# Antibody design against the PTS transporter subunit EIIB

The target is the PTS transporter subunit EIIB from Reinekea.

Target sequence: MPEGGVAAEPADSVQPTAASPEHQQRASALLQELGGKDNVIGVLACATSRLRIELRQETQLDDTVLKTLGVTHVMKISDQVVHLLMGEQAADTEQALQSLLA

Starting antibody Fv, with its heavy chain (HC) and light chain (LC) each numbered sequentially: VH: QVQLVQSGAEVKKPGASVKVSCKASGYTFTSHEMNWVRQATGQGLEWMGGMFLLDGWTGYAQKFQGRVTMTTNTAISTAYMELSSLRSEDTAVYYCVRPPNGPRGGDGGDWTAPWGQGTLVTVSS VL: QSVLTQPPSASGTPGQRVTISCSGSSSNIEDSDVSWYQQLPGTAPKLLIYSNSKRASGVPDRFSGSKSGTSASLAIGGLQSEDEADYYCAAEYYDDNWYTVFGGGTRLTVL

Predicted starting complex, target first:
Amino acid sequence: MPEGGVAAEPADSVQPTAASPEHQQRASALLQELGGKDNVIGVLACATSRLRIELRQETQLDDTVLKTLGVTHVMKISDQVVHLLMGEQAADTEQALQSLLA
Amino acid sequence: QVQLVQSGAEVKKPGASVKVSCKASGYTFTSHEMNWVRQATGQGLEWMGGMFLLDGWTGYAQKFQGRVTMTTNTAISTAYMELSSLRSEDTAVYYCVRPPNGPRGGDGGDWTAPWGQGTLVTVSS
Amino acid sequence: QSVLTQPPSASGTPGQRVTISCSGSSSNIEDSDVSWYQQLPGTAPKLLIYSNSKRASGVPDRFSGSKSGTSASLAIGGLQSEDEADYYCAAEYYDDNWYTVFGGGTRLTVL
């Protein structure tokens, strides 16, 4: 949760020590859809609006589930690399996923 | 700290080709994308294409498909844009620009989009 | 092809607040996010706003961005003479691939 009482610096100093519960839950659900922690090799927000995912094994992605998680489009680069169009959610989602994958 | 330094101005005749270079420093070159944008005098910005170096993917704007080739030499952290069959309307300043990426690639965690200084290409008979 | 539409010009006096609009579509602004660039005369563009509303490093907080549906807005509060520049919105769009598109640009004059 938000730290207590201190008017912390603006977003650039980031309260990202913990992603918000909503971002954490979105990232957890997305990670499951991607085949779990053991299947996700890397994540990277690209051009602010896309989330690049590198997978160990190709997985079947459910477009309906992905849409509920803020993914409006999927570009399949290869069997093991996809880009998820997430708009402004991409950066925060990368941060949350990196925490889960650590 | 992050810098994109482009090659110098070029004067070309119609029908020729030009190859502009963009040397990157201050970050891990292969973990980012590189885009090319041009601007004719007194006009707006026009995206030409880009590369996802991690994935080896290259995409070109439809207008330039067939005339543009974007390549890299990763050993010297340099991107190239070559435009062929030049016409007078190709006279413009050409920029390389690195779009922002997430900080988790180890590059310091900033959300910046550095631009090269621009390369004027003049096409005249 | 995708199009982002901006007014060709805008103006204000020092101290005022000005907004610059950027109209797009579901396949660009709505589905992705918007960035804003400032281009001072004779220079390369500089990123002001990314992810619709986040300021790039070193950008004063009098610059702000917002998005609603298929439209985006850049607001400049407390207008200063050095804000006289060209402003461009940009977004990615989807047409079987991801591409970048810029708006036509808005020339801001400080009177």

All structures and effects described here are computed predictions, and real binding may differ.

1. What is the expected affinity change for the HC W111I candidate? None to speak of. HC Trp111, in CDR-H3, packs against target Thr48, whereas the smaller isoleucine makes no lasting contact and the pose shifts. The ring's contact appears dispensable, and the starting design remains the best design so far.

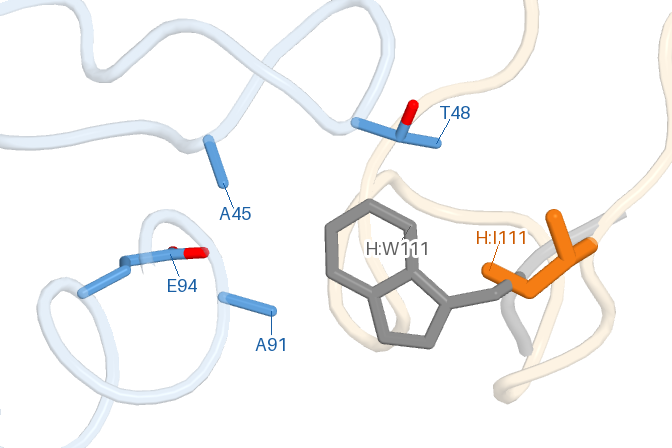
HC W111I with target Ala45, Thr48, Ala91 and Glu94, showing the old side chain in gray, the new one in orange and the target's residues in blue. Each close-up shows one of several predicted models, with close polar atoms joined by dashes; a bond that most other predictions lack is treated as absent in the text.

2. Is predicted binding enhanced by HC R104Y? No, it is essentially unaltered. HC Arg104, also in CDR-H3, makes a backbone hydrogen bond with target Glu94 and rests against Glu94 and Gln98. Tyrosine trades these for packing on target Pro16, apparently an even exchange. The replacement is not kept.

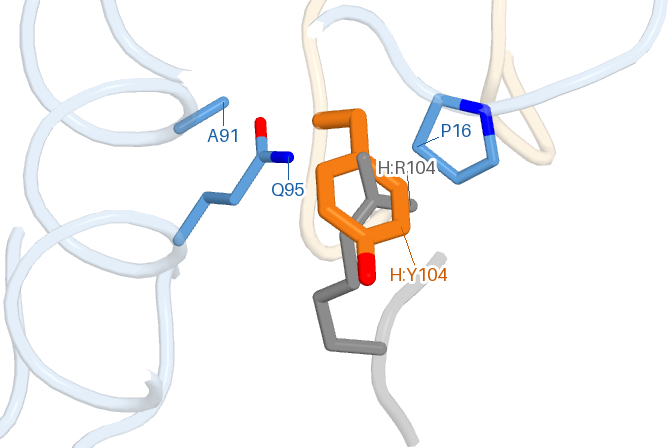
HC R104Y with target Pro16, Ala91 and Gln95, the old binder overlaid on the new pose.

3. How does the LC D33T + Y50Q candidate bind compared with the best design so far? It is predicted to bind more tightly. In CDR-L1, LC Thr33 keeps the aspartate's hydrogen bond to target Thr48 and its packing on Ser49, Gly87 and Glu88. In the framework, LC Gln50 lies against target Thr48 as the tyrosine did. Elsewhere, LC Trp98 gains target His83, and HC Arg104 stops packing on target Glu94. Removing a negative charge beside target Glu88 may help, but neither replacement can be credited alone. Both are carried forward.

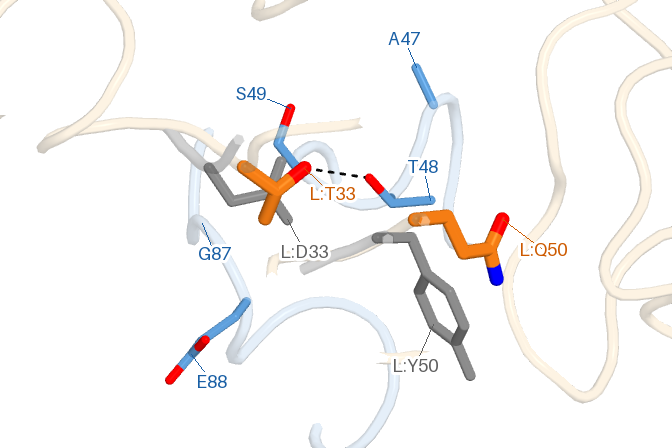
LC D33T + Y50Q with target Ala47, Thr48, Ser49, Gly87 and Glu88.

4. How does LC T33Q compare with the best design so far in affinity? It falls short in the prediction. Glutamine touches only target Gly87, giving up threonine's hydrogen bond to Thr48 and its packing on Ser49 and Glu88. HC Phe52 gains target Met75 and Ile77, without making up the difference. A longer side chain probably cannot place its polar group so close to the backbone, and LC Thr33 stays.

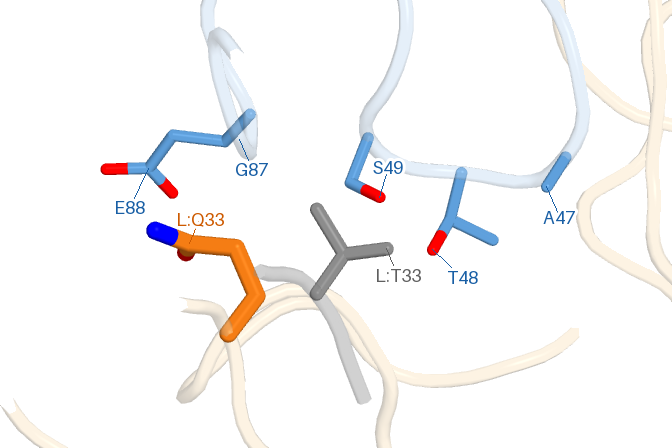
LC T33Q with target Ala47, Thr48, Ser49, Gly87 and Glu88.

5. What affinity change is expected from HC P100K + LC E92D? A decrease. HC Pro100, in CDR-H3, makes a backbone-to-backbone hydrogen bond with target Ala47 and packs on Thr48, while lysine only grazes them. In CDR-L3, the shorter LC Asp92 keeps the hydrogen bond to target Ser49 but loses the salt bridge to Arg50. The pose moves, parting LC Thr33 from target Ser49 and LC Gln50 from target Thr48. Lost loop rigidity or lost reach could be responsible, and neither replacement is kept.

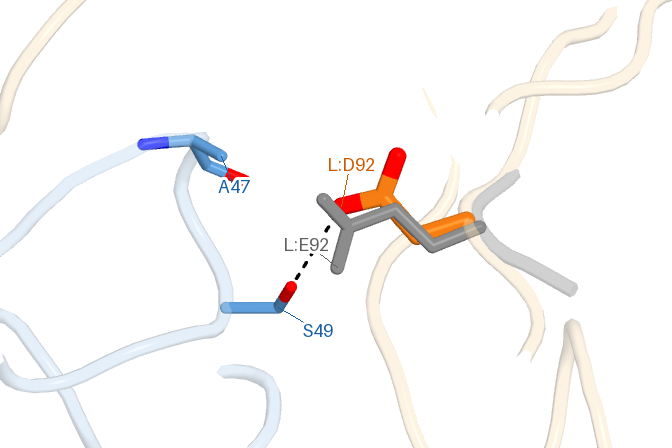
LC E92D with target Ala47 and Ser49, the old binder overlaid on the new pose.

6. Does HC G102D enhance predicted binding? Yes, it does. HC Gly102, in CDR-H3, by now only brushes target Ala45, whereas aspartate packs on Ala91 in a target helix. As the pose shifts, HC Phe52 gains target Met75 and Ile77, and HC Arg104 forms a salt bridge with target Asp92, though LC Trp98 leaves target Arg50 and His83. A side chain in place of flexible glycine may steady the loop as well as add contact. This becomes the best design so far.

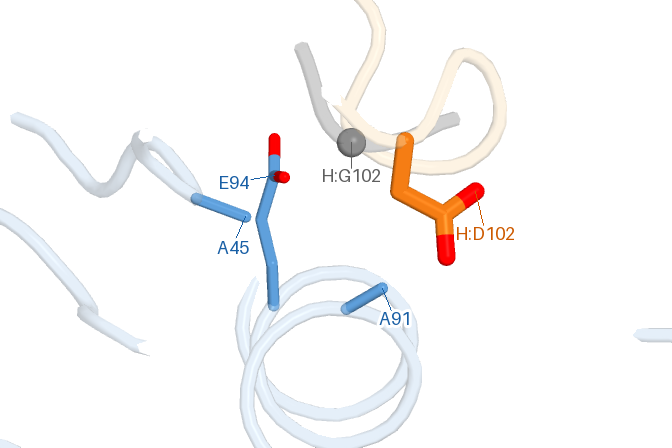
HC G102D with target Ala45, Ala91 and Glu94.

7. How does the HC N101E candidate bind relative to the best design so far? More tightly, according to the prediction. Asparagine and glutamate at this CDR-H3 position both make only slight contact with target Ala47 and Thr48, so direct contacts do not explain the gain. The pose adjusts: HC Asp102 reaches target Thr48, LC Asp31 packs on and hydrogen-bonds to target His73, and HC Arg104 loses its salt bridge to target Asp92. The effect is probably indirect, and the replacement is carried forward.

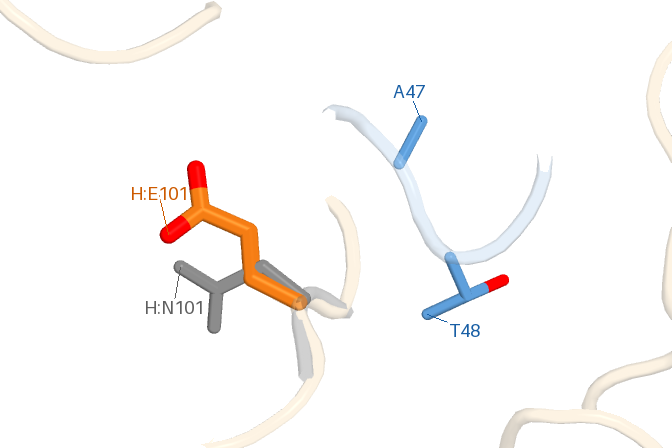
HC N101E with target Ala47 and Thr48.

8. Where does HC D55W + R104Y stand against the best design so far? Its predicted affinity falls far short, and the antibody cannot be placed on the target with confidence. HC Asp55, in CDR-H2, had a salt bridge to target Arg52, a hydrogen bond to His83 and packing on Arg52 and Ile77. HC Arg104 had a hydrogen bond to the backbone of target Ala45. Since R104Y was tolerated in the starting design, the bulky, uncharged tryptophan is the likelier cause, though it is not tested alone. Both are dropped.

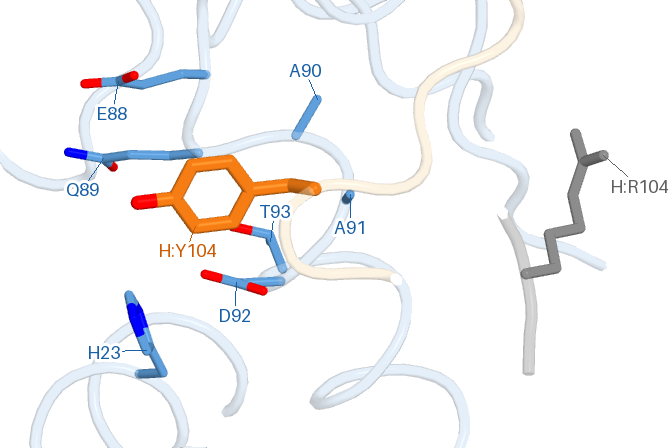
HC R104Y with target His23 and the stretch from Glu88 to Thr93, the candidate overlaid on the earlier design's pose.

9. What is the expected affinity change for LC T33Y? A large decrease. Tyrosine packs on target Ser49, Leu85, Met86 and Gly87, but loses threonine's hydrogen bond to Thr48 and its contact with Glu88. In the shifted pose, HC Phe52 leaves target Arg50, Met75 and Ile77 for Cys46. New contacts from HC Glu101 to target Ala47 and from HC Arg104 to target Asp92 do not compensate. As with glutamine, the site seems to suit something smaller, so threonine stays.

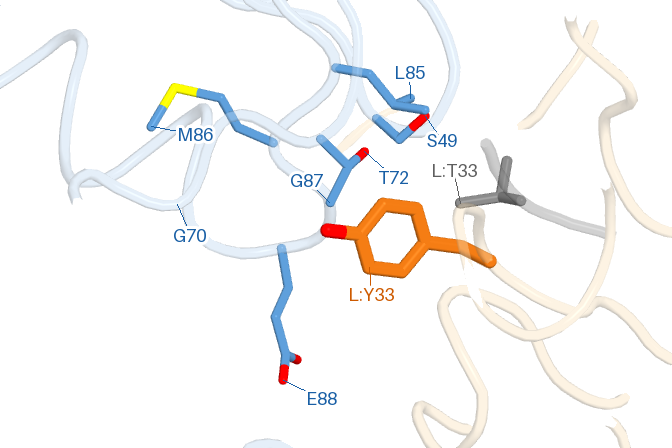
LC T33Y with target Ser49, Gly70, Thr72, Leu85, Met86, Gly87 and Glu88.

10. Is modelled binding enhanced by HC E101D? No, it is diminished. Aspartate skims target Ala47 and Thr48 just as glutamate does, yet the pose changes. HC Phe52 again exchanges target Arg50, Met75 and Ile77 for Cys46, while LC Asn52 gains packing on target Glu88. Glutamate now leads both asparagine and aspartate, suggesting that length matters and charge alone is not enough. HC Glu101 is retained.

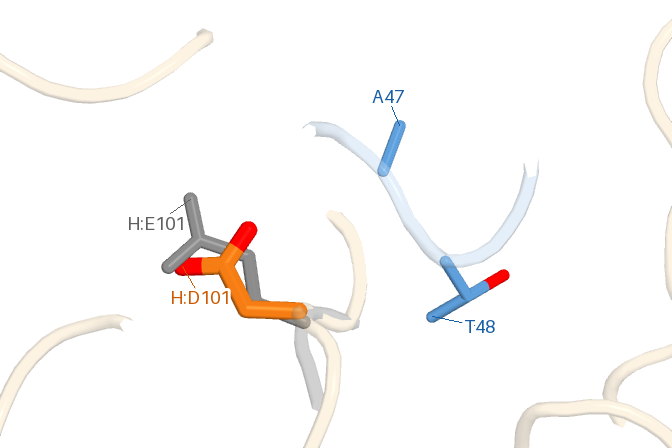
HC E101D with target Ala47 and Thr48, the old binder overlaid on the new pose.

11. How does HC D102G + LC T33D bind compared with the best design so far? It is predicted to bind far more weakly. Both replacements restore starting residues, and the pose shifts. HC Gly102 makes a backbone hydrogen bond with target Ala47 instead of packing on Thr48 and Ala91. LC Asp33 keeps its packing, but its hydrogen bond moves from target Thr48 to the backbone of Glu88, an acidic neighbor. The result agrees with the earlier gains without dividing the loss between the positions. Neither reversal is kept.

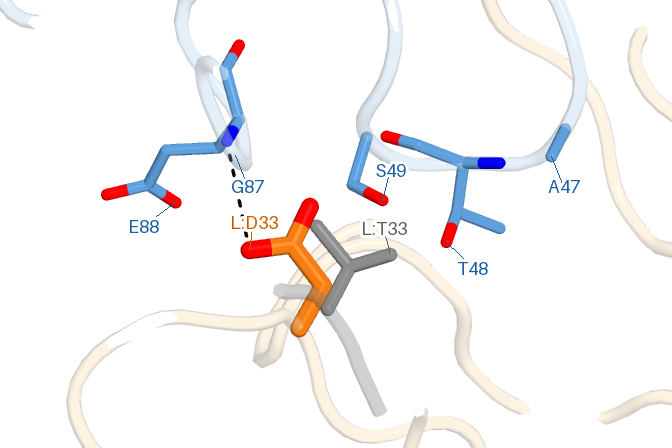
LC T33D with target Ala47, Thr48, Ser49, Gly87 and Glu88.

12. How does HC E33T + R104K compare with the best design so far? It falls short in predicted affinity. HC Glu33, in CDR-H1, forms a salt bridge with target Arg50, while the short, neutral threonine holds no steady contact. HC Lys104 replaces the hydrogen bond to the target Ala45 backbone with packing on Leu44 and a salt bridge to Glu94. HC Phe52 slides from target Arg50, Met75 and Ile77 to Cys46 and Arg52. Losing an acidic partner for Arg50 is a plausible cause, though not isolated, and the candidate is set aside.

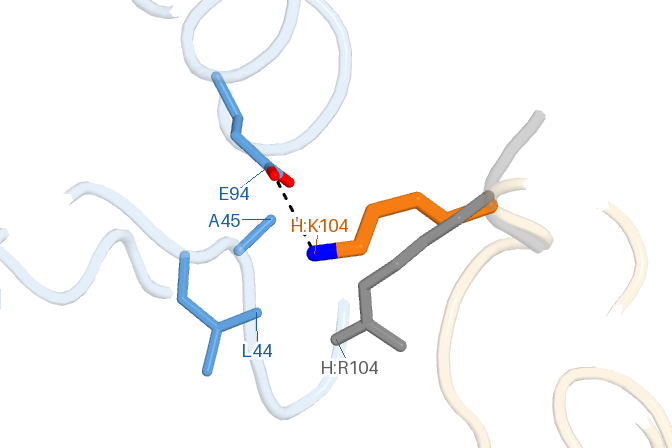
HC R104K with target Leu44, Ala45 and Glu94.

13. What affinity change is expected from LC D31Y + W98F? Little or none. In CDR-L1, LC Tyr31 keeps the aspartate's contact with target Thr72 but loses its packing and hydrogen bond with His73. In CDR-L3, LC Phe98 keeps the tryptophan's contact with target Met75 and adds Arg50. Both positions may be tolerant, or a loss and a gain may cancel. The best design so far is unchanged.

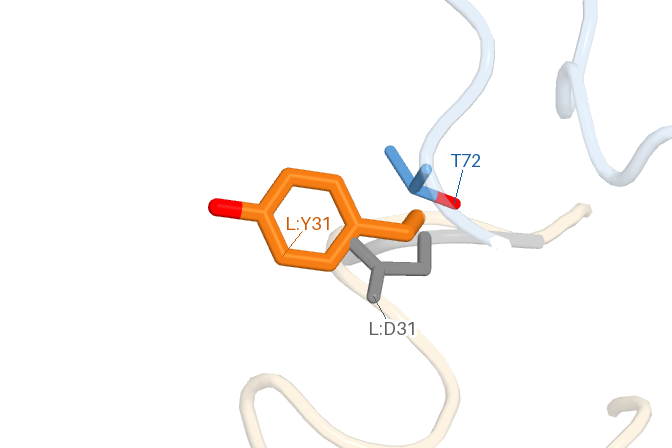
LC D31Y with target Thr72, the old binder overlaid on the new pose.

14. Does HC F52L + LC N52V enhance predicted binding? No, it greatly diminishes it. HC Phe52, in CDR-H2, covers Arg50, Met75, Ile77 and His83 on the target's strands, which leucine hardly reaches. In CDR-L2, LC Val52 touches target Glu88 but cannot make asparagine's hydrogen bond. The pose shifts, separating HC Asp102 from target Thr48 and LC Asp31 from target His73. New polar links to target Glu88 and Asp92 do not rescue it. The broad, flat ring probably matters, although valine may share the blame. Both are rejected.

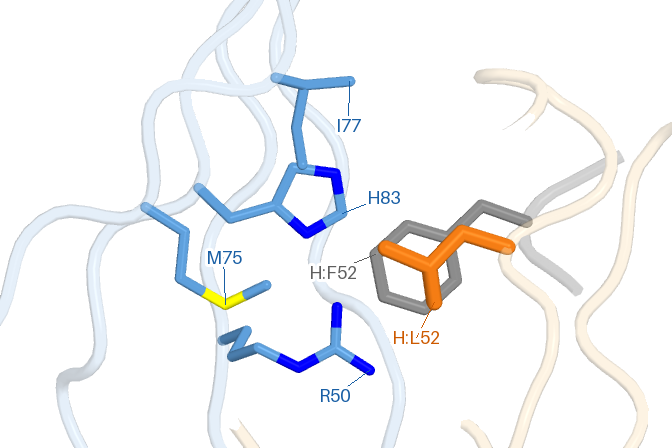
HC F52L with target Arg50, Met75, Ile77 and His83.

15. How does HC D102S + LC Y94V bind relative to the best design so far? More weakly, in the prediction. Like glycine earlier, HC Ser102 makes a backbone hydrogen bond with target Ala47 in place of packing on Thr48 and Ala91. In CDR-L3, LC Val94 keeps the tyrosine's contact with target His73 and adds Leu85, but the pose shifts and LC Asp31 loses His73. This fits a preference for aspartate at HC 102 without proving it. Neither replacement is kept.

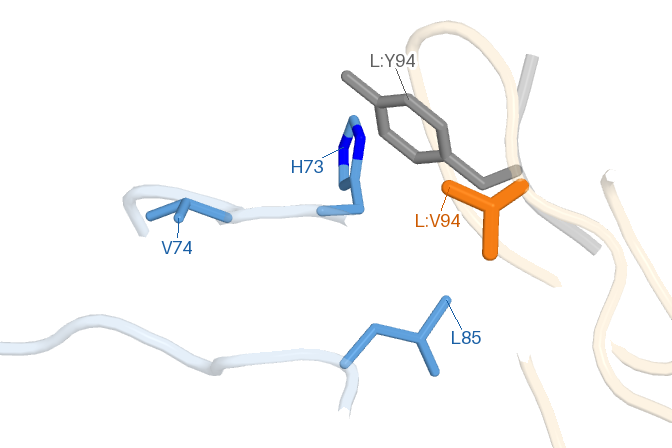
LC Y94V with target His73, Val74 and Leu85.

16. Where does LC E92R stand against the best design so far? Far below it in predicted affinity. LC Glu92 hydrogen-bonds to target Ser49 and forms a salt bridge with Arg50. Arginine loses both and puts a positive charge beside Arg50. Repulsion likely drives the change in pose, which pulls HC Phe52 off target Met75 and Ile77 and HC Asp102 off target Thr48. Glutamate stays.

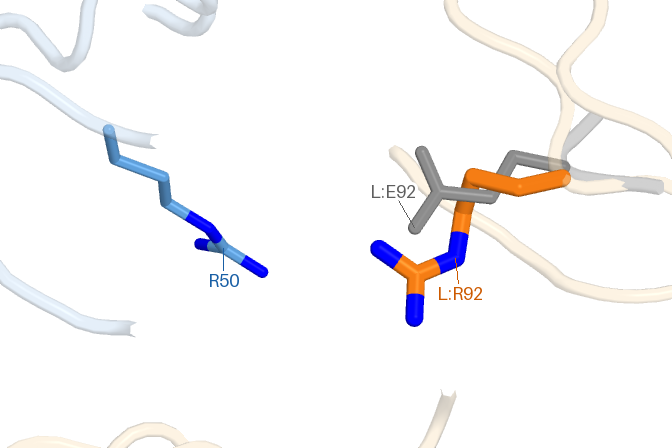
LC E92R with target Arg50, the old binder overlaid on the new pose.

17. What is the expected affinity change for LC S51Y? A large decrease. LC Ser51, in CDR-L2, scarcely contacts target Thr48 and Glu88, whereas tyrosine packs on both and hydrogen-bonds to the Thr48 backbone. The pose shifts, however: HC Pro100 gains target Thr48, while HC Phe52 leaves target Arg50, Met75 and Ile77 for Cys46. The ring seems to win local contacts by displacing more valuable ones, and serine stays.

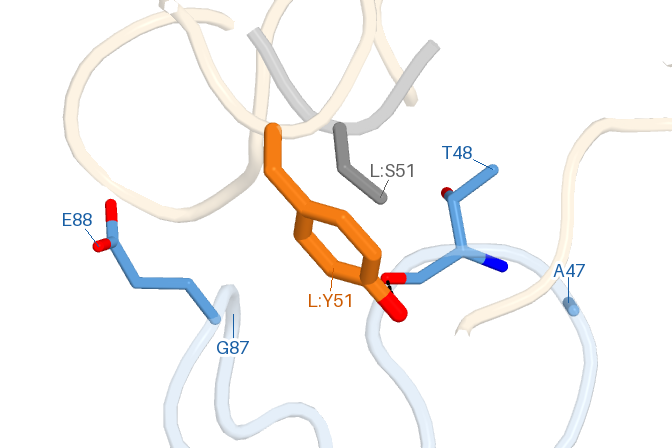
LC S51Y with target Ala47, Thr48, Gly87 and Glu88.

The best design overall is candidate 7, which carries HC N101E + G102D and LC D33T + Y50Q. It is predicted to bind far better than the starting design, and its interface is modelled with confidence.

Final sequences: VH: QVQLVQSGAEVKKPGASVKVSCKASGYTFTSHEMNWVRQATGQGLEWMGGMFLLDGWTGYAQKFQGRVTMTTNTAISTAYMELSSLRSEDTAVYYCVRPPEDPRGGDGGDWTAPWGQGTLVTVSS VL: QSVLTQPPSASGTPGQRVTISCSGSSSNIEDSTVSWYQQLPGTAPKLLIQSNSKRASGVPDRFSGSKSGTSASLAIGGLQSEDEADYYCAAEYYDDNWYTVFGGGTRLTVL

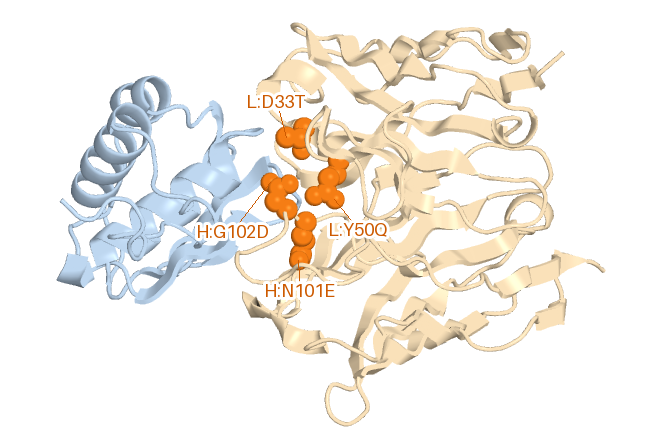
The whole final complex, with the target in pale blue, the binder in pale orange and the side chains that differ from the start as orange spheres.

What does this target want from a binder? The predictions favor acidic partners for its arginines: HC Glu33 and LC Glu92 for target Arg50, and HC Asp55 for target Arg52. They also favor an aromatic ring at HC 52, lying across target Arg50, Met75, Ile77 and His83. Of these positions, only LC 92 is tested alone.

Around the target's Thr48 and Glu88 loops, the predictions favor compact polar residues: LC Thr33 (introduced together with LC Gln50), a small LC Ser51 and a hydrogen-bonding LC Asn52. In CDR-H3 they favor aspartate at HC 102, against target Thr48 and Ala91, and glutamate at HC 101, which seems to act through the pose. HC 104 and HC 111 each tolerate a replacement in the starting design, and LC 31 and LC 98 tolerate a joint one later.

The predictions argue against a positive charge beside target Arg50, bulky side chains at LC 33 or LC 51, and a shorter side chain at HC 101. Extra local contacts are a poor trade when they pull HC Phe52 away from the target's strands.